Client: What surface does this minibinder cover? The target is an AAA family ATPase from a Deltaproteobacteria bacterium.

Target sequence: MKILLTGPPGIGKTTVIQRTLKGIDLKAGGFFTQEMRREGRRIGFVLKTLEGEEGVLAHVDYKGKYRVGRYGVDLSLFEAMALPVLERALQEKEIIVIDEIGKMELLSQRFREVVIQILDQGQRHLLGVIHQKREPFADSIKKREDVEVTVVNYQNRDELPSQIIMRLKRQRG

Starting binder, 65 residues: MRLRARMYRRGAGVEDPASGRDYLQEATFPADTPEERIRRFFARAARSRGLDPDDVVVDIEEIPD

Computed backbone of the complex, before any changes:
Amino acid sequence: MKILLTGPPGIGKTTVIQRTLKGIDLKAGGFFTQEMRREGRRIGFVLKTLEGEEGVLAHVDYKGKYRVGRYGVDLSLFEAMALPVLERALQEKEIIVIDEIGKMELLSQRFREVVIQILDQGQRHLLGVIHQKREPFADSIKKREDVEVTVVNYQNRDELPSQIIMRLKRQRG
Amino acid sequence: MRLRARMYRRGAGVEDPASGRDYLQEATFPADTPEERIRRFFARAARSRGLDPDDVVVDIEEIPD
Repeated sequence: MKILLTGPPGIGKTTVIQRTLKGIDLKAGGFFTQEMRREGRRIGFVLKTLEGEEGVLAHVDYKGKYRVGRYGVDLSLFEAMALPVLERALQEKEIIVIDEIGKMELLSQRFREVVIQILDQGQRHLLGVIHQKREPFADSIKKREDVEVTVVNYQNRDELPSQIIMRLKRQRG
Repeated sequence: MRLRARMYRRGAGVEDPASGRDYLQEATFPADTPEERIRRFFARAARSRGLDPDDVVVDIEEIPD
């Protein structure tokens, strides 16, 4: 089962995934991104893996060669942290978490390739977040018949975790 | 407790141009992370930057949660 959440920033997409994972007894692997704020202003993003590793993915003060909007993106950190955990999840986990298939992450061609590997296999679930705005790679994923794209909104966000949990439990057993 | 690990160029004493810091890469790990896993992480990070892992040094420090 392959489910990708989309919707505006701050609507609760990451929370839906976290609540879903708490309600299932599946081995999970992958990563989340989390906003960094200073005095109420977003200044960057932290990458957090489900194995407990953390690092700064992007920051307004980072001066490397990769940028998205106001943020310098540490692509070397992303590839060193995210790719091994996804590769291990492909081998060892029952559900793979990707938060987010977005502009920063898609700077990595290697990440694009791993995403396709995850989508092309039928043995492991995918629960992730995909960028809402148009992007050719993300748009091609949204068109796949084996991928369900769900728009998160205020009306459905509280019920989505239990709905996803019930579907996952029926497929296990 | 967590582990904070920082990767430096061997023999370097100058700021990293990308960040203005004296280290190339930083990451934090759960306190029970084996040192070998942390070193493998930074070997990968070095290669991702086009560096030979033998040309970097990794410093690991315990920090409060």

Consultant: It covers an acidic strand edge, target G52 to E54, and a partly hydrophobic helical patch, target S76 to P84, with target Y62, K63 and D74 alongside. All structures and outcomes here are computed, so read each effect on binding as a prediction rather than a measurement. Each mutant is compared with the parent sequence, the best design so far. Residues are the binder's unless marked as the target's.

Client: Is T33->S a predicted gain, loss or neutral for binding?

Consultant: A loss. Neither side chain steadily touches the target from this loop. Hydrogen bonds from A18 to target K63 and Q25 to target D74 disappear, with no evident local cause.

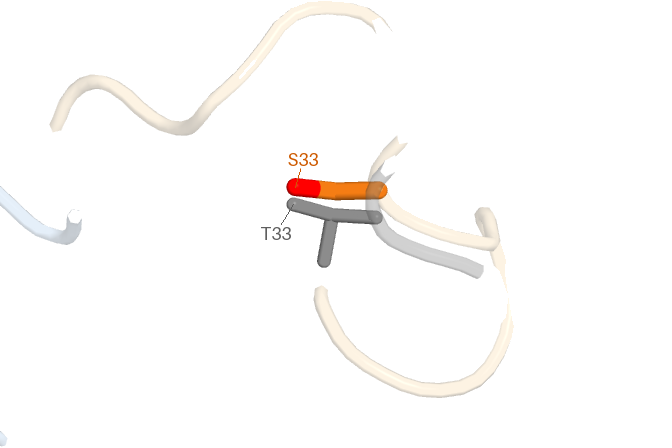
T33->S, old side chain gray and new orange; target residues, blue in other close-ups, are too distant to appear. Throughout, dashed lines are the polar contacts of just the one model drawn; the description keeps to bonds found in a majority of the models.

Client: Compared with the parent sequence, does the A18->D, Q25->N, A27->S mutant have improved binding?

Consultant: No, predicted binding declines sharply, and no reliable pose emerges. A18 contacted target Y62 and K63, Q25 reached target D74 and L77, and A27 only grazed the surface. The shorter asparagine may fall short, but the mutations cannot be separated.

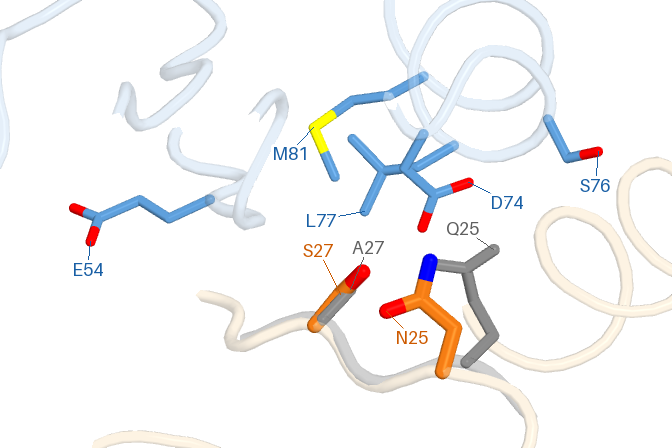
Q25->N and A27->S laid onto the parent pose, with target E54, D74, S76, L77 and M81.

Client: Does P30->K compromise binding?

Consultant: Yes, severely in the prediction. P30 rested against target G52, whereas the mutant has no dependable placement. Proline's rigidity probably shapes the loop beside the paired strands.

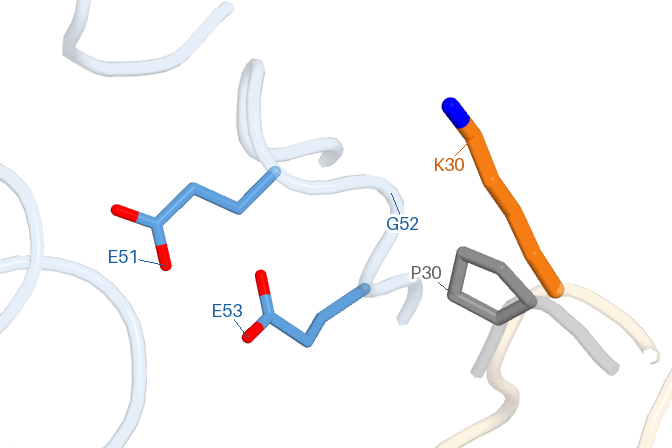
P30->K with target E51, G52 and E53.

Client: With R44->K, would the complex be more or less stable?

Consultant: Less stable, as modelled. Arginine on the helix lay against target P84, which lysine hardly reaches. Q25 also loses target D74, and S48 loses target S76. Arginine's length may help seat this helix.

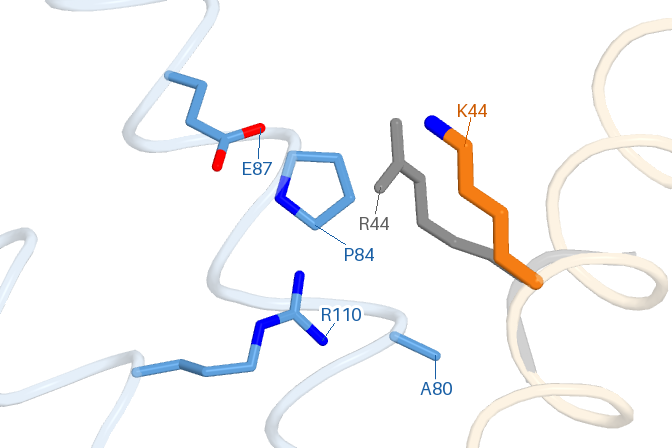
R44->K with target A80, P84, E87 and R110.

Client: Are R2->E, S19->T and F41->R bad news for binding?

Consultant: Yes, very bad news in the prediction, with the pose unresolved. R2 formed a salt bridge with target E54, S19 touched target Y62, and F41 covered target A80 and M81. Charge repulsion at the strand, or charge on a hydrophobic patch, could be responsible.

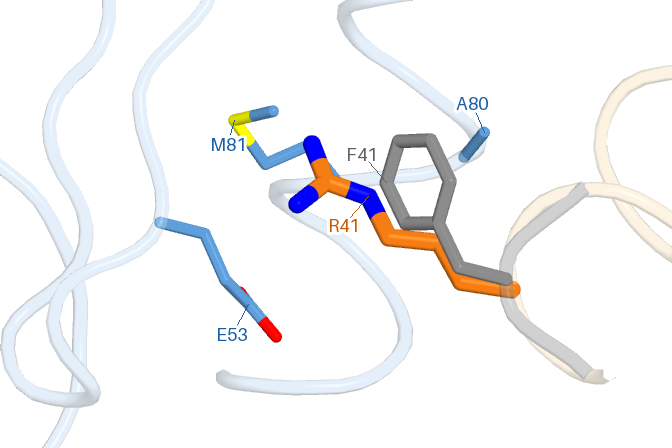
F41->R laid onto the parent pose, with target E53, A80 and M81.

Client: How would you label R2->I, Q25->Y and R49->S: gain, loss or neutral?

Consultant: A large predicted loss, without a trustworthy pose. R2 paired with target E54, while Q25 and R49 engaged target D74. Removing these partners of acidic residues together may be too costly.

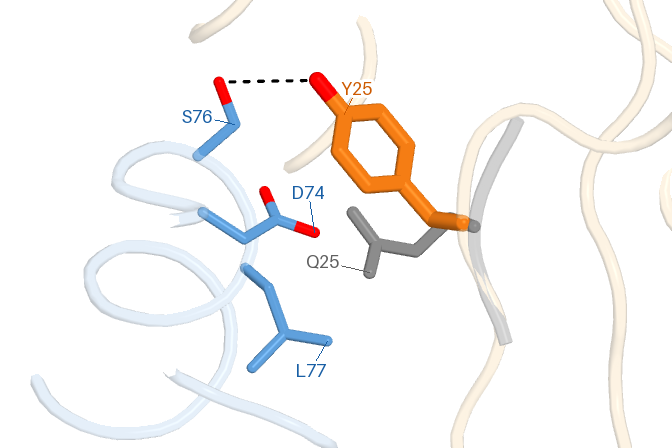
Q25->Y with target D74, S76 and L77.

Client: Do R2->S, A18->Q and S48->T improve on the parent sequence?

Consultant: No, expected binding falls steeply, and the placement is uncertain. Serine cannot reproduce R2's salt bridge to target E54, and larger residues may fit poorly where A18 met target Y62 and S48 met target S76.

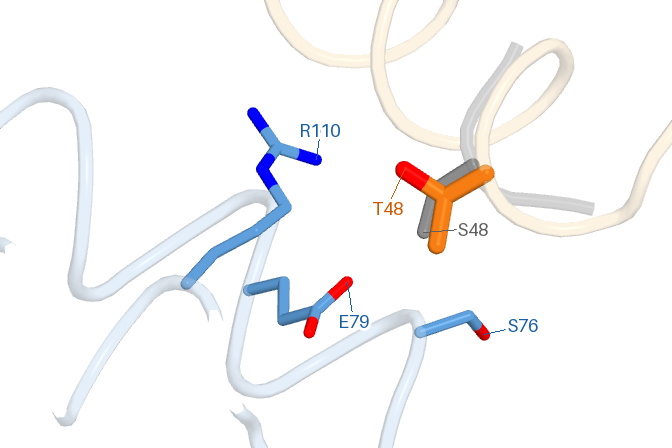
S48->T with target S76, E79 and R110.

Client: Do A18->D, T33->V and V57->L compromise binding?

Consultant: Yes, they are predicted to. D18 gives up alanine's contacts with target Y62 and K63, while positions 33 and 57 stay off the interface. S48 gains a hydrogen bond to target E79, but Q25 loses its bond to target D74. No single mutation can be blamed.

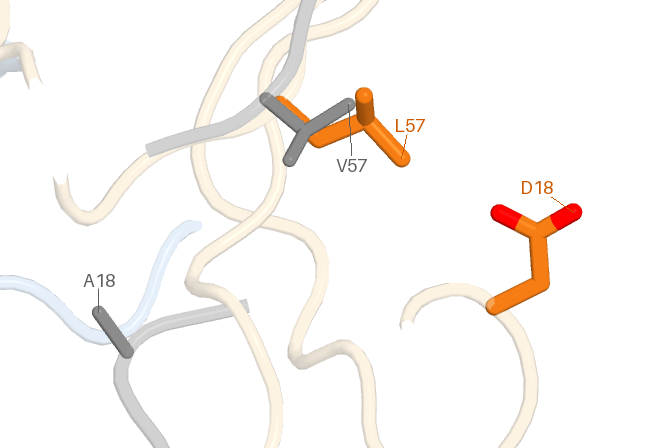
A18->D and V57->L, with the parent laid onto the new pose and no target residue near enough to draw.

Client: Would A5->G, D22->E and R49->M make the complex more or less stable?

Consultant: More stable, by prediction, so this becomes the parent sequence. Position 49 trades a salt bridge with target D74 for packing against target S76, while positions 5 and 22 make no lasting contact. R44 gains target A80 and S48 bonds to target E79, although A18 loses its backbone bond to target K63. The helix may sit better, but the credit belongs to the set.

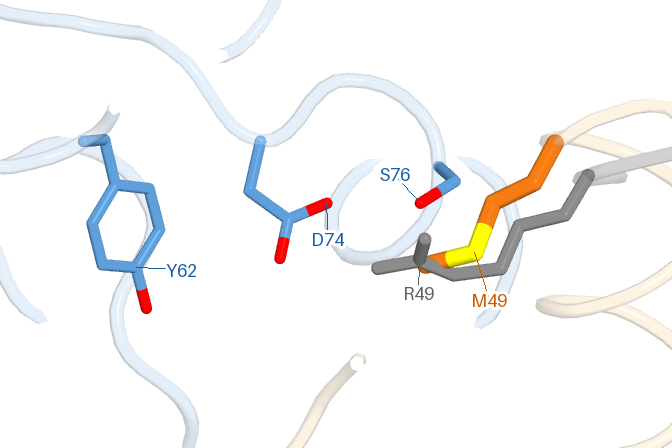
R49->M with target Y62, D74 and S76.

Client: Are L24->P, Q25->F and S48->A bad news?

Consultant: Yes, predicted binding weakens. F25 still lies against target L77 but lacks glutamine's hydrogen bonds to target D74 and S76. A48 loses serine's hold on target S76 and E79. Position 24 remains out of contact, though proline could disturb its strand.

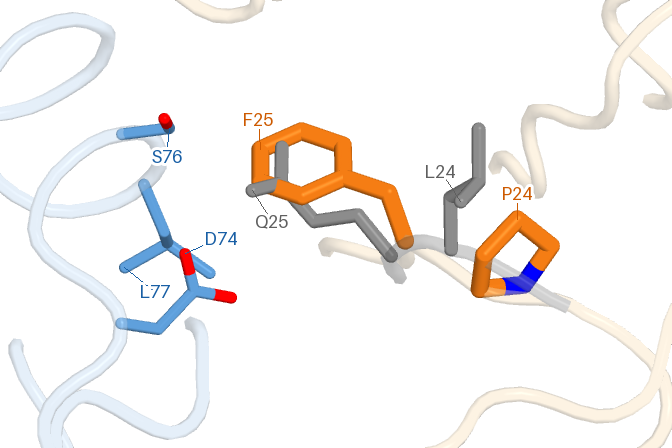
Q25->F and L24->P with target D74, S76 and L77.

Client: Is R44->W a gain, a loss or neutral?

Consultant: A large computed loss. Tryptophan keeps arginine's contacts with target A80 and P84 and adds target E79 and L83, so the contacts don't explain it. A flexible, positive side chain may suit this acidic neighbourhood better.

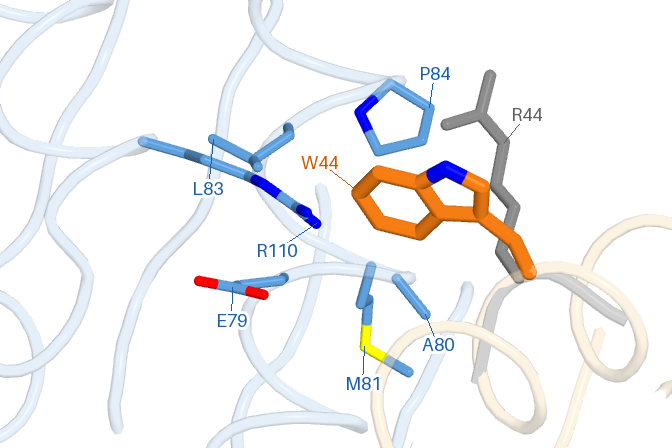
R44->W with target E79, A80, L83 and P84.

Client: Does R40->E improve binding over the parent sequence?

Consultant: Yes, predicted binding improves, and this mutant becomes the parent sequence. Neither residue at this helix position steadily contacts the target, but S48 gains a hydrogen bond to target S76. The effect seems indirect, perhaps through less repulsion within an arginine-rich helix.

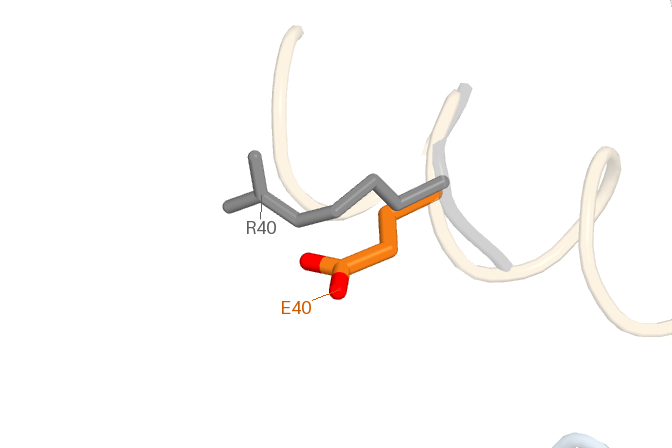
R40->E, with no target residue close enough to show.

Client: Does E36->A compromise binding?

Consultant: No, it roughly matches the parent sequence in the prediction and is not carried forward. Neither side chain engages the target from this helix position, which probably explains the tolerance.

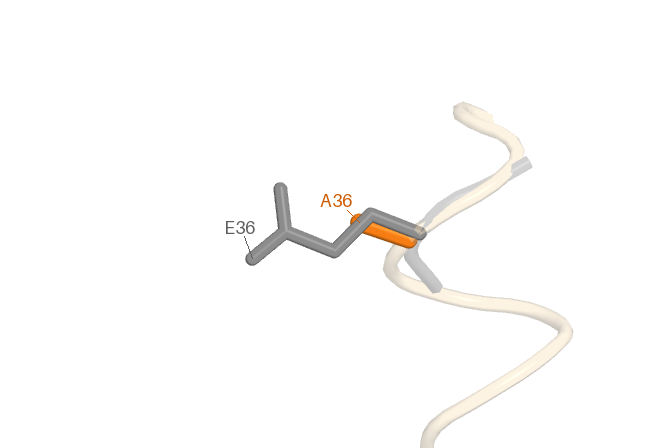
E36->A, with no target residue within drawing range.

Client: If R44->K goes into the current parent sequence, is the complex more or less stable?

Consultant: About equally stable, as computed, and R44 stays. Lysine now reaches target A80 and P84 just as arginine does. Its earlier cost apparently depends on the surrounding sequence.

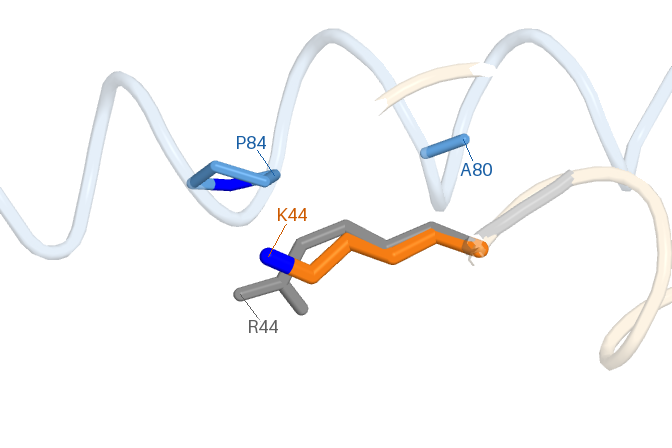
R44->K with target A80 and P84.

Client: Are E26->L, A27->K and S48->H bad news for binding?

Consultant: Yes, very bad news as modelled, and the pose changes. Positions 26 and 27 previously only brushed the target; now L26 meets target E54 and V56, and K27 meets target L77 and M81. H48 leaves target S76 and E79 for target Y62 and K63. Histidine may not fit serine's place, though any of these mutations could drive the shift.

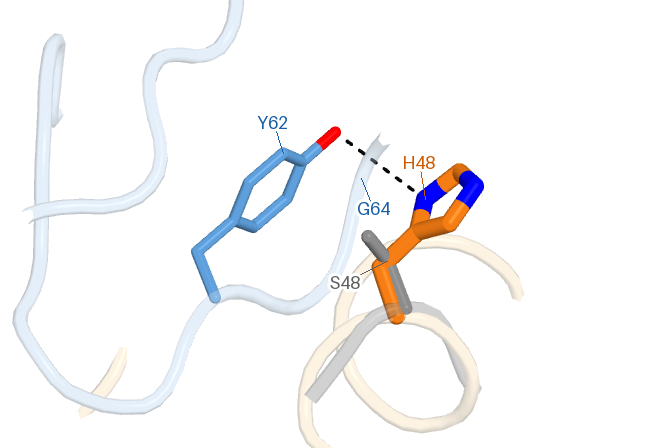
S48->H with target Y62 and G64, the parent laid onto the new pose.

Client: Would you call M49->R a gain, a loss or neutral?

Consultant: A predicted loss. Arginine restores the salt bridge to target D74 and adds a hydrogen bond to target S76, which methionine only lay against. However, S48 loses its own bond to target S76, and F41 loses target L77. This reversal isolates methionine's benefit, which may lie in accommodating its neighbours.

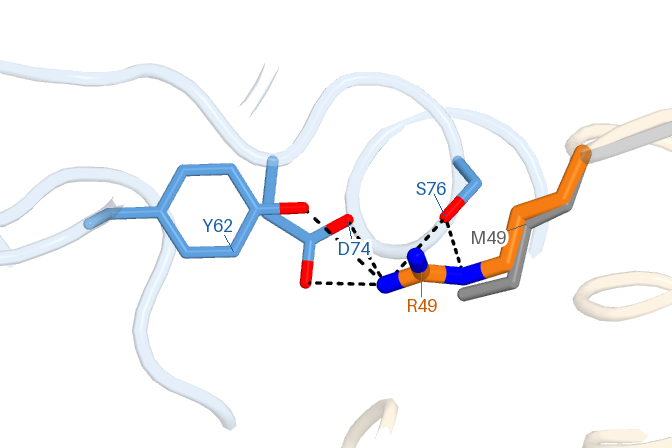
M49->R with target Y62, D74 and S76.

Client: Against the parent sequence, does F41->P improve binding?

Consultant: No, predicted binding drops greatly. Phenylalanine spanned target L77, A80 and M81, while proline reaches only target A80 and probably distorts the helix. Q25 loses its bond to target D74 and S48 loses target S76; new contacts from A18, S19 and A27 don't compensate.

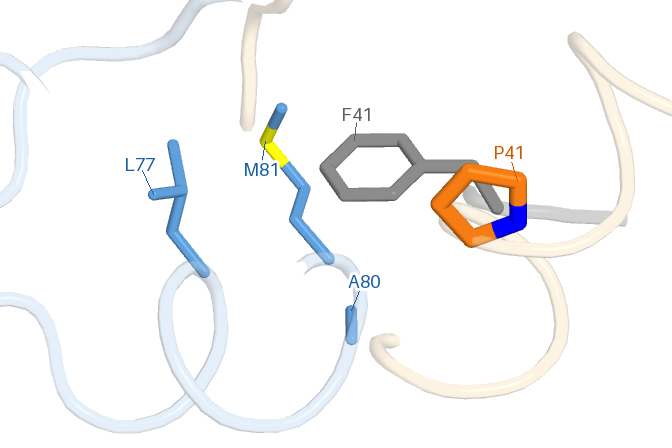
F41->P with target L77, A80 and M81.

Client: Does R44->H compromise binding?

Consultant: Yes, heavily, by prediction. Histidine still touches target A80 and P84, but F41 loses target L77 and S48 loses its bond to target S76. As with tryptophan, a largely neutral ring seems a poor substitute for a flexible, positive chain.

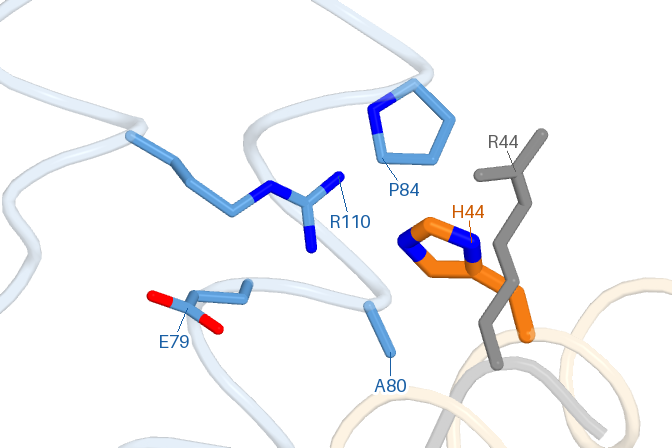
R44->H with target E79, A80, P84 and R110.

Client: Which design is best overall?

Consultant: The one carrying A5->G, D22->E, R40->E and R49->M. It is predicted to bind far better than the start, with a confidently modelled interface.

Final sequence: MRLRGRMYRRGAGVEDPASGREYLQEATFPADTPEERIREFFARAARSMGLDPDDVVVDIEEIPD

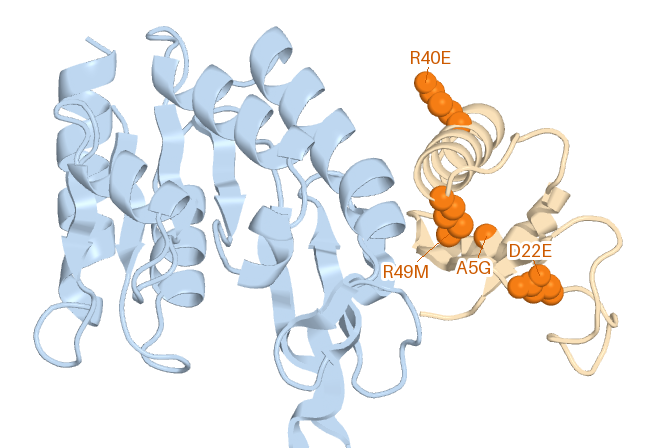
The final complex, target pale blue and binder pale orange, with side chains that differ from the start as orange spheres.

Client: What does this target want from a binder?

Consultant: Along the strand edge, the predictions favor backbone pairing between T28 and target E54, with F29 against target E53 and a rigid P30 against target G52. Positive R2 and R37 pair with target E54 and E51 respectively, although R37 also lies near the like-charged target R88.

On the helical patch, they favor a large hydrophobic F41 over target L77, A80 and M81, arginine at 44 (or lysine, depending on context), and methionine over arginine at 49. Q25 supplies a hydrogen bond to target D74, and the small S48 bonds to target S76 and E79. The case for R2, Q25 and S48 is less certain, since they change only alongside other mutations.

The predictions argue against tryptophan or histidine at 44, proline at 41, lysine at 30, and stripping several polar contacts at once. They also suggest judging a mutation by the whole interface: extra contacts at one position can accompany losses elsewhere, while a residue outside it, such as E40, can help.